Engineer: This site sets greasy helix and strand surfaces beside lysines and exposed backbone, so a binder must cover hydrocarbon while satisfying charges and hydrogen bonds. The target is a nematode 2-amino-3-carboxymuconate-6-semialdehyde decarboxylase, possibly just one domain of it.

Target: MQMDGRMSKFWLPWLVGMPFETTVAVCSVLMGGVLHKFPKLKLCFAHGAGCYPSLKGRVEHGFNVRPDLCAQQCPQPPDQMCRNIYADSLVHDEKSLRMLIDSFGDDKIVLGTDYPFPLGEHEPGHLIETASFLDDRTKRKLLYENCANLLKLNDKLTF

Starting 64-residue minibinder: HRFMSFEEFLERLMKFFSEDYDDPEDIEELRRFFERIKNANMLIVVEDKDGKIHVFSSRNKKRQ

Predicted complex (target, then binder):
């Protein structure tokens, strides 16, 4: 549903268009059955998984009221399936970070950086380290343990 | 050092899955899936049959 000329201002292709494409991918993974068919596949979606955290209620409701359209390829609901994917932390806002953790779980969020792109975090991990709602254990998970688990590393990761 | 094109990435990914899946339709379905979402920013992590981890990024500096 992106419109051609309507995205020409305010850097909207980057601010809205890119997260839209990521959101389409997230929904396609959650409802497409690909993780059931290819269980060795692990996916981590950048920039907090696009818009999915803010849309999860709408997506789940759509799945429940139109299973003829949404459940043909995966009978498990999107809220259940989202526990099988990762998202990065690059959301630039503490309330957005809380929503992200609530959506995917604190074992599925990995440290995100966008270096050298301008929307990246100037000090990698700053949002996580300063978040007032996180205890030290959750900060360790987000800063390096979840990434180490995803990549099957036994050593500490440097962020 | 070298950036991997989407086509090179996809070829390597299909190769990793082809040994575990006998049905050519499943492999083609996976190819169509990644073609459909190729504009998303994501990391793809796969474990091969020897336990080695391969990481691919769909991010491309040219796609900003």
């Amino acid at each position: 549903m992106q419109m051609d000329g309507r995205m020409s201002k305010f850097w909207l292709p980057w601010l809205v268009g890119m997260p839209f494409e990521t959101t389409v991918a997230v929904c396609s993974v959650l409802m497409g059955g690909v993780l059931h068919k290819f269980p060795k596949l692990k996916l981590c979606f950048a920039h907090g998984a696009g818009c999915y955290p803010s849309l999860k209620g709408r997506v789940e409701h759509g799945f429940n009221v139109r299973p003829d359209l949404c459940a043909q390829q995966c009978p498990q609901p999107p809220d259940q399936m989202c526990r099988n994917i990762y998202a990065d932390s690059l959301v630039h806002d503490e309330k957005s970070l809380r929503m992200l953790i609530d959506s995917f779980g604190d074992d599925k969020i990995v440290l995100g950086t966008d270096y050298p792109f301008p929307l990246g975090e100037h000090e990698p991990g700053h949002l996580i380290e300063t978040a007032s709602f996180l205890d030290d254990r959750t900060k360790r998970k987000l800063l390096y343990e979840n990434c180490a688990n995803l990549l099957k590393l036994n050593d500490k990761l440097t962020f | 050092h070298r950036f991997m094109s989407f086509e090179e990435f996809l070829e390597r990914l299909m190769k990793f899955f082809s040994e575990d899946y006998d049905d050519p339709e499943d492999i083609e379905e996976l190819r169509r899936f990644f073609e459909r979402i190729k504009n998303a920013n994501m990391l793809i992590v796969v474990e091969d049959k020897d336990g080695k981890i391969h990481v691919f990024s769909s991010r491309n500096k040219k796609r900003q």

Analyst: All the structures and binding effects here are computed, and would take experiments to confirm. The start is our first running best, and edits always name binder residues.

Engineer: First is D20E+E29D+L30N. D20 in the first helix pairs with target K40, while in the second helix E29 pairs with target K37 and L30 rests on target F38. Does the target get a stronger partner?

Analyst: No, a far weaker one is predicted. Both salt bridges go, and binder F34 leaves target L41 and L43. N30 still meets target F38, but a polar amide probably suits that ring poorly.

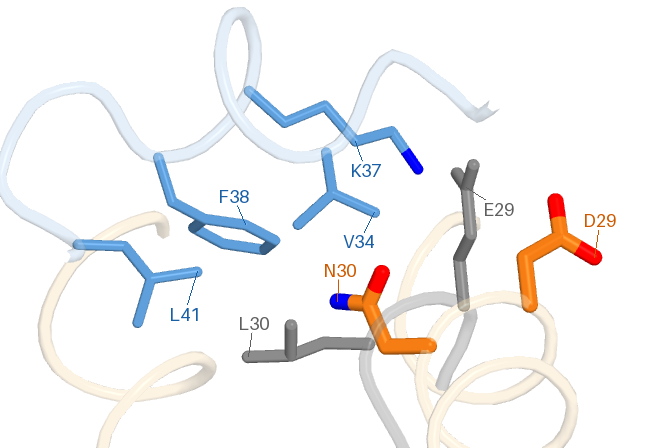
L30N and E29D near target V34, K37 and F38, with old side chains gray, new ones orange and target residues blue. Each close-up shows one of several predicted models, with close polar atoms joined by dashes; the text goes by what most predictions agree on, which may be fewer bonds.

Engineer: Next is L30F+F33Y+L43F. L30 meets target F38, helical F33 covers target S28, V29 and V34, and strand residue L43 pairs backbones with target C44. Does the binder attach better?

Analyst: No, much less well in the model. F30 adds target L41, Y33 hydrogen-bonds to the backbone of target V29, and F43 keeps the pairing. Yet binder F34 loses target L43, so the extra bulk may disturb the fit.

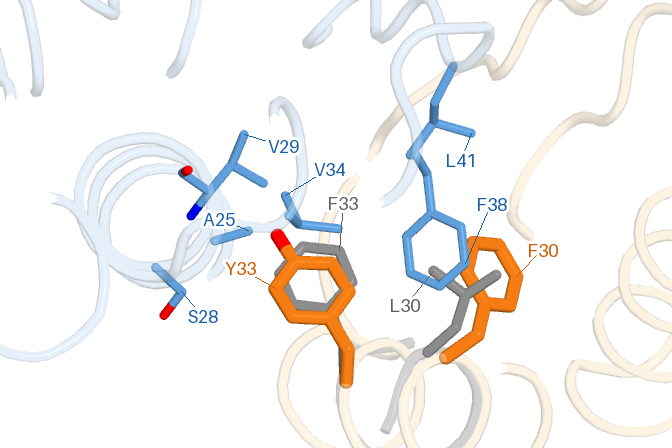
F33Y and L30F beside target S28, V29, V34 and F38.

Engineer: In E29M+F34Y+E47F, E29 pairs with target K37, helical F34 sits against target L41 and L43, and strand residue E47 pairs with target K152. Is this beneficial for engagement?

Analyst: No, it is predicted to be strongly detrimental, and the binder shifts. M29 and F47 still touch those lysines without pairing charges, while Y34 finds no stable contact. Its hydroxyl may be unwelcome among leucines, though the lost salt bridges could also matter.

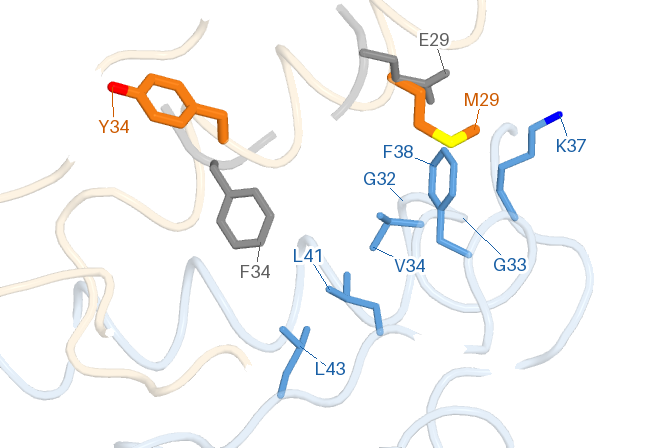
E29M and F34Y with target K37, L41 and L43.

Engineer: Take Y21F+L30W+Q64D. Loop residue Y21 touches target F38 and hydrogen-bonds to the backbone of target K37, L30 meets F38 too, and terminal Q64 lies on target W14 and F117. Tighter or looser?

Analyst: Looser, by prediction. F21 loses the hydrogen bond and D64 disengages. W30 spreads over target G33, V34, K37 and F38, possibly crowding its neighbours, since binder E29 loses its salt bridge and binder F34 loses target L43.

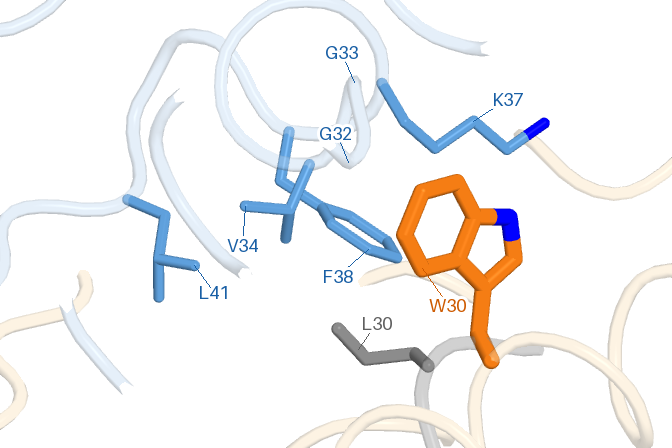
L30W beside target G33, V34, K37 and F38.

Engineer: With I44L+Q64L, strand residue I44 starts against target L43, and Q64 against target W14 and F117. A stronger partner than the running best?

Analyst: No, a weaker one is expected. L44 adds target L41, but L64 holds nothing steadily. The cost could lie in the released tail or in leucine's lower preference for strands.

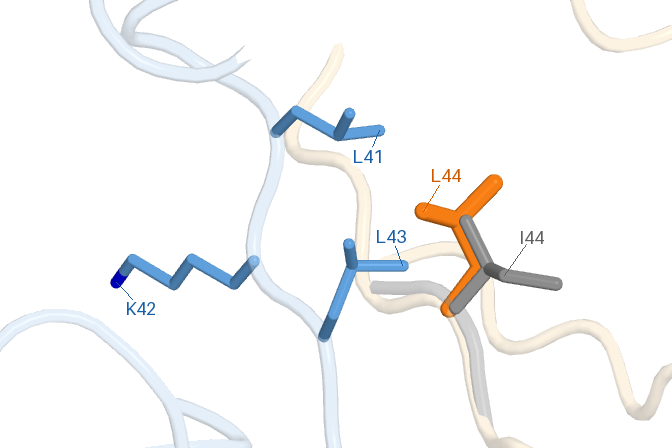
I44L next to target L41, K42 and L43.

Engineer: Now I27V+F33L+V46Y. Helical I27 has no lasting contact, F33 covers target S28, V29 and V34, and strand residue V46 grazes target K40 and L41. Does the binder attach better?

Analyst: Yes, it is modelled to attach better, and becomes the running best. V27 brushes target F38, L33 keeps S28 and V34, and Y46 lies against K40. Leucine may fit the target helix more easily, and a ring can cover lysine's hydrocarbon stem, but neither effect is isolated.

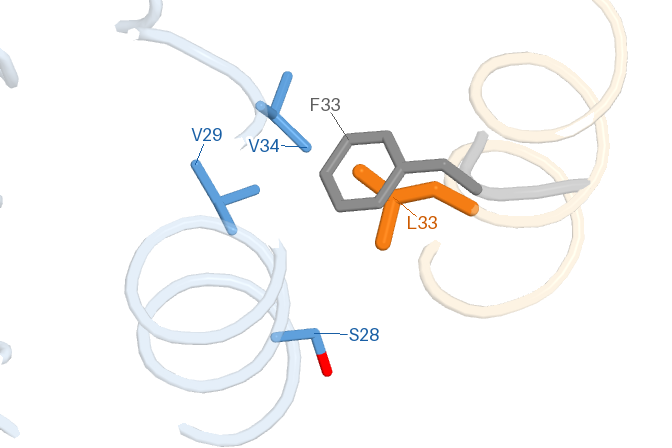
F33L against target S28, V29 and V34.

Engineer: On that background comes I37M+A40M. Helical I37 touches target A25, and loop residue A40 skims target E21, T22 and A25. Is it beneficial?

Analyst: No, it is computed to be detrimental. M37 adds target F45 and M40 settles onto all three neighbours, but binder L33 loses target V34. Long side chains here may push the helices out of alignment.

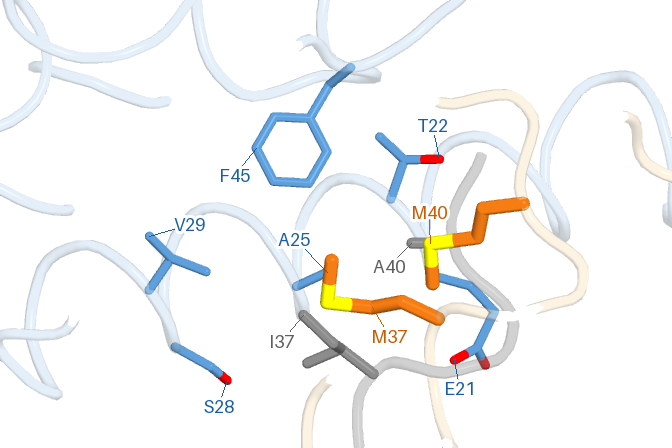
A40M and I37M near target E21, T22, A25 and F45.

Engineer: For L30H+N39T+V45H, L30 meets target F38, loop residue N39 touches target E21, and strand residue V45 pairs backbones with target K42 while touching target L150. Tighter or looser?

Analyst: Looser, the prediction says. H30, T39 and H45 gain hydrogen bonds to target G32, E21 and N154 respectively. However, H45 leaves L150 and binder F34 loses target L43, so the polar gains may not repay the lost nonpolar packing.

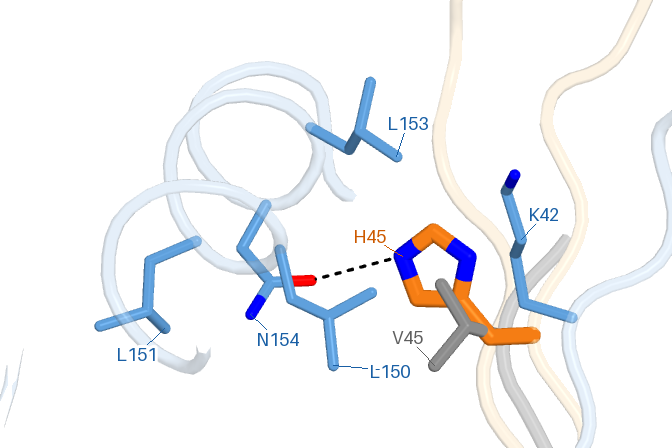
V45H among target K42, L150, L153 and N154.

Engineer: What about I44A+I53V? I44 touches target L43, and I53 in the second strand touches target K152. A stronger partner?

Analyst: No, an equivalent one is predicted, so the running best stands. A44 only skims the target strand, while V53 keeps K152. This suggests that bulk at position 44 is dispensable.

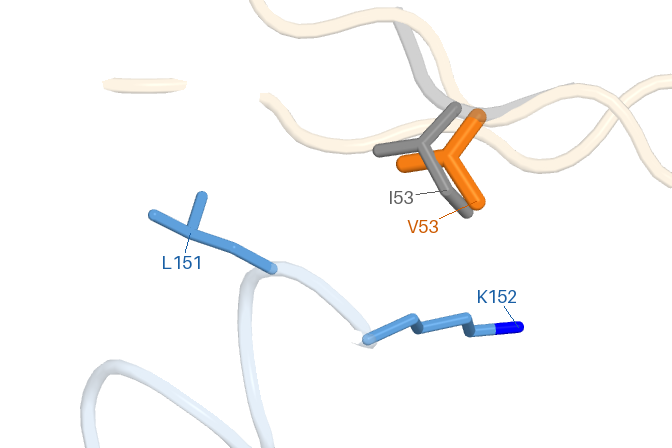
I53V beside target L151 and K152.

Engineer: In E47Y+K62R, E47 pairs with target K152, and tail residue K62 grazes target W14. Does the binder attach better?

Analyst: No, about as before in the model. Y47 trades its salt bridge for packing on target K42 and K152 and hydrogen bonds to the backbones of target K40 and L150. R62 lies on W14 and pairs with target D114. Gains and losses may cancel.

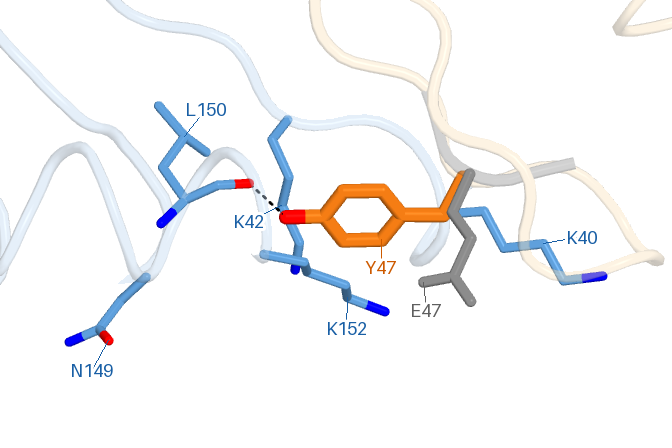
E47Y with target K40, K42, L150 and K152.

Engineer: Then E29D+N41D+R59L. Here E29 just brushes target Q73, loop residue N41 pairs backbones with target A46 and touches target H47, and tail residue R59 has no firm contact. Is it beneficial?

Analyst: No, it is predicted to be inconsequential. D29 holds nothing, and L59 grazes target D114. D41 keeps the pairing and adds hydrogen bonds to target T22 and H47, perhaps offset by the cost of stripping water from a carboxylate.

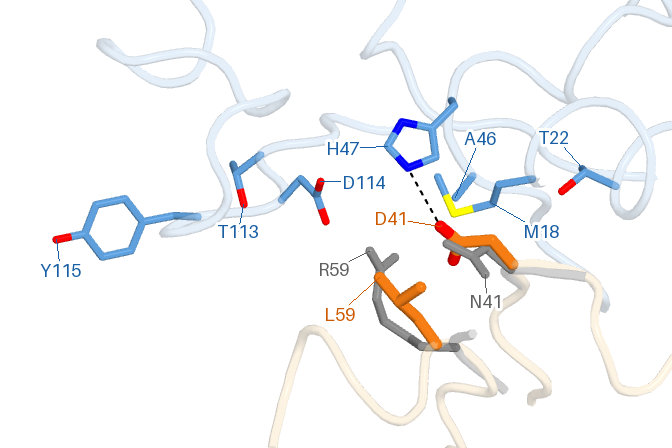
N41D and R59L near target T22, A46, H47 and D114.

Engineer: Consider F9Q+I53V. F9 in the first helix has no lasting target contact, and I53 touches target K152. Tighter or looser?

Analyst: Tighter by prediction, making this the running best. Q9 stays off the target, V53 keeps K152, and binder E47 gains packing and a salt bridge with target K40. I53V appeared earlier in a neutral variant, so F9Q may contribute indirectly, but the edited residues' own contacts do not explain the gain.

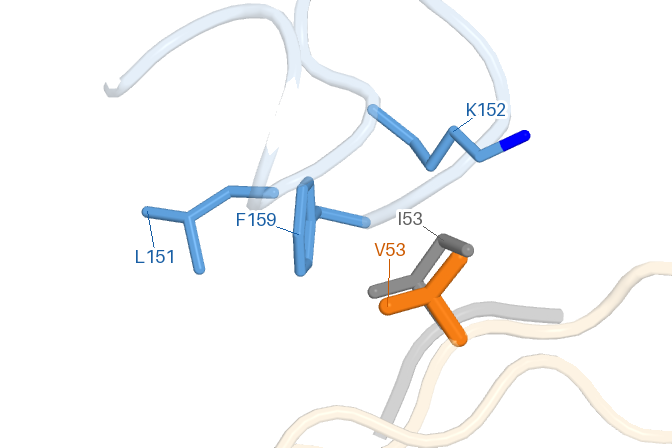
I53V near target L151, K152 and F159.

Engineer: From there, take L30R+Q64K. L30 now rests on target V34 and F38, and Q64 is unengaged. A stronger partner?

Analyst: No, a much weaker one is expected. R30 loses the patch, and K64 merely brushes target W14. Binder E29 loses its salt bridge, and binder F34 leaves both target leucines. A positive charge probably fits badly on a greasy surface beside target K37.

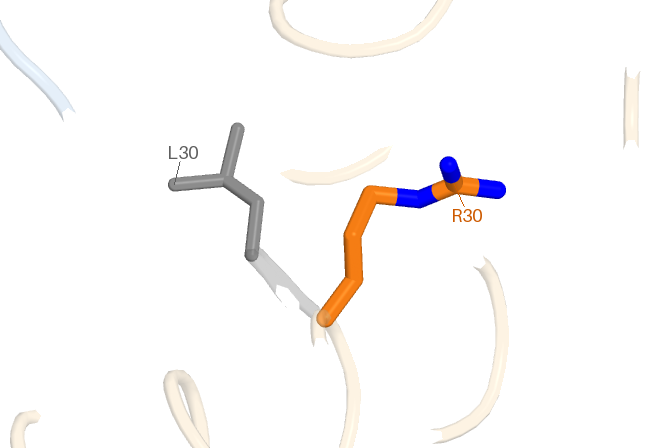
L30R, with the old binder laid onto the new pose and no target residue close enough to draw.

Engineer: L30R+Q64I changes those same residues, one on target V34 and F38 and the other free. Does the binder attach better?

Analyst: No, far less well in the model, and it shifts position. Neither new residue holds the target, and binder D26 and E29 lose contacts with target K37. Similar losses with two different tails point to R30 as the likely cause.

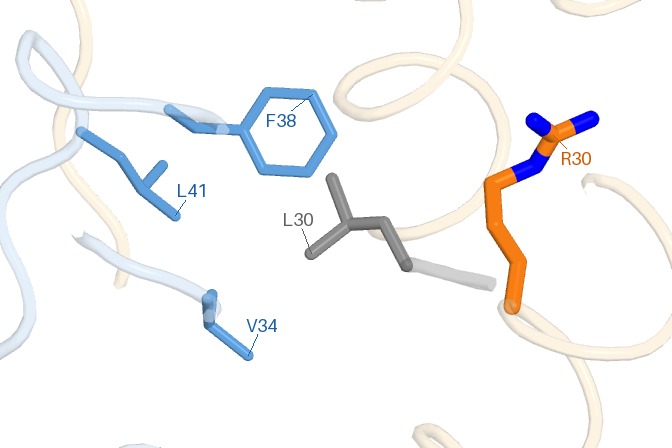
L30R with target V34, F38 and L41.

Engineer: In M42L+V45L+Q64M, strand residue M42 touches target F45, V45 meets target K42 and L150, and Q64 is free. Is it beneficial?

Analyst: No, it is computed to be detrimental. Both leucines keep the old contacts, with L42 adding target L43, and M64 stays free. Binder F17 loses target F38, and binder E47 loses its salt bridge to target K40, so the reshaped strand may seat differently.

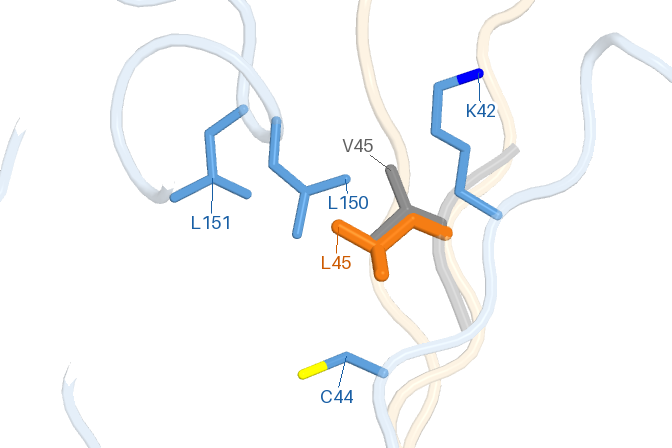
V45L beside target K42, C44, L150 and L151.

Engineer: For Y21F+A40T, Y21 rests on target F38, and A40 skims target E21, T22 and A25. Tighter or looser?

Analyst: Looser, as predicted. F21 keeps F38, and T40 presses on target T22, A25 and F45. Binder N39 loses target E21, and binder E47 loses its backbone bond to target K40. As with methionine, position 40 may lack room, though the missing tyrosine hydroxyl could contribute.

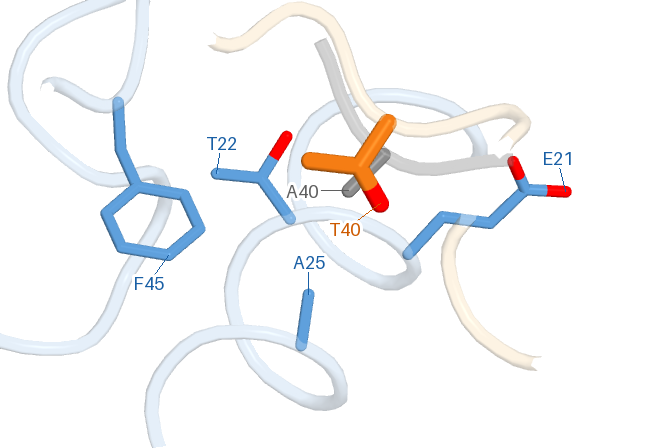
A40T among target E21, T22, A25 and F45.

Engineer: With E47D+V53Q+R59Q, E47 currently pairs with target K40 and K152, V53 touches K152, and R59 pairs with target D114. A stronger partner?

Analyst: No, an equivalent one is predicted. D47 pairs with target K42 and K152, Q53 hydrogen-bonds to the backbone of target L150, and Q59 lets go. The lysine cluster seems to offer interchangeable partners.

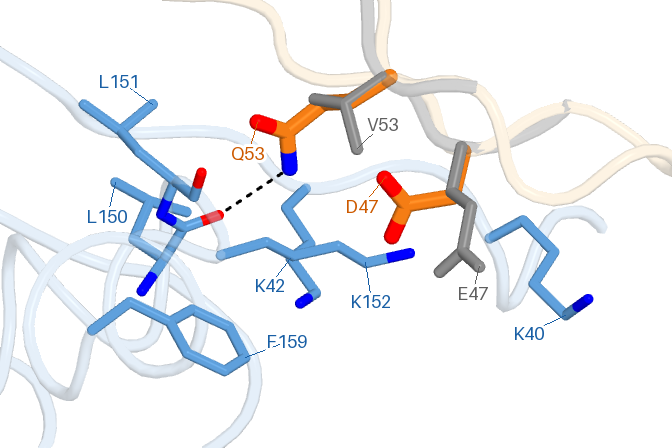
E47D and V53Q near target K40, K42, L150 and K152.

Engineer: In E29Q+L30I, E29 pairs with target K37, and L30 covers target V34 and F38. Does the binder attach better?

Analyst: No, about as before in the model. Q29 hydrogen-bonds to K37, and I30 keeps F38 but not V34. Both plausibly preserve enough of the original size and chemistry.

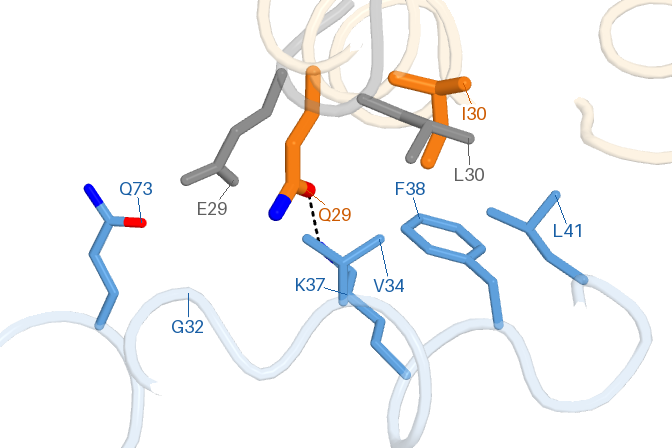
L30I and E29Q beside target V34, K37 and F38.

Engineer: Which design is best overall?

Analyst: The one carrying F9Q+I27V+F33L+V46Y+I53V. It is predicted to bind better than the start, with a confidently modelled interface.

Final design: HRFMSFEEQLERLMKFFSEDYDDPEDVEELRRLFERIKNANMLIVYEDKDGKVHVFSSRNKKRQ

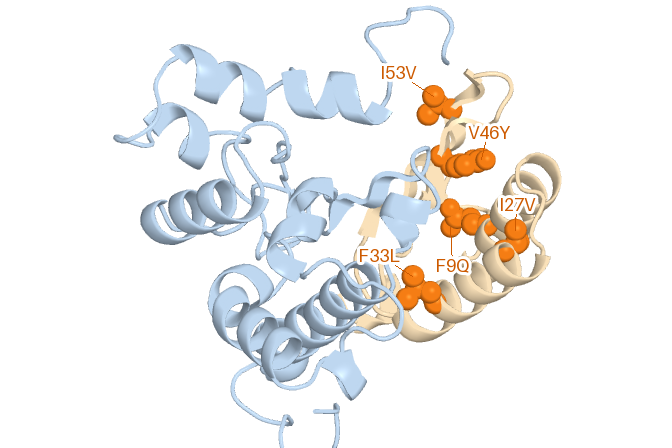
The final complex, with the target pale blue, the binder pale orange and side chains that differ from the start as orange spheres.

Engineer: What does this target want from a binder?

Analyst: The predictions favor a nonpolar helical face beside a paired strand. On the helix, that means leucine or isoleucine at binder position 30 against target F38, leucine at 33 against target V29 and V34, and phenylalanine at 34 against target L41 and L43. Binder F17 and Y21 also cover target F38. Along the strand, binder positions 41, 43, 45 and 47 bond to the target backbone, with valine favored at 45 and tyrosine at 46. Acids at 26, 29 and 47 complement the target's lysines, although 29 and 47 tolerate some neutral replacements.

The predictions most clearly discourage arginine at 30. Polar or aromatic residues there, and larger ones at 40, also appear only in weaker variants, though always alongside other edits. Extra contacts tend not to help when they displace existing packing.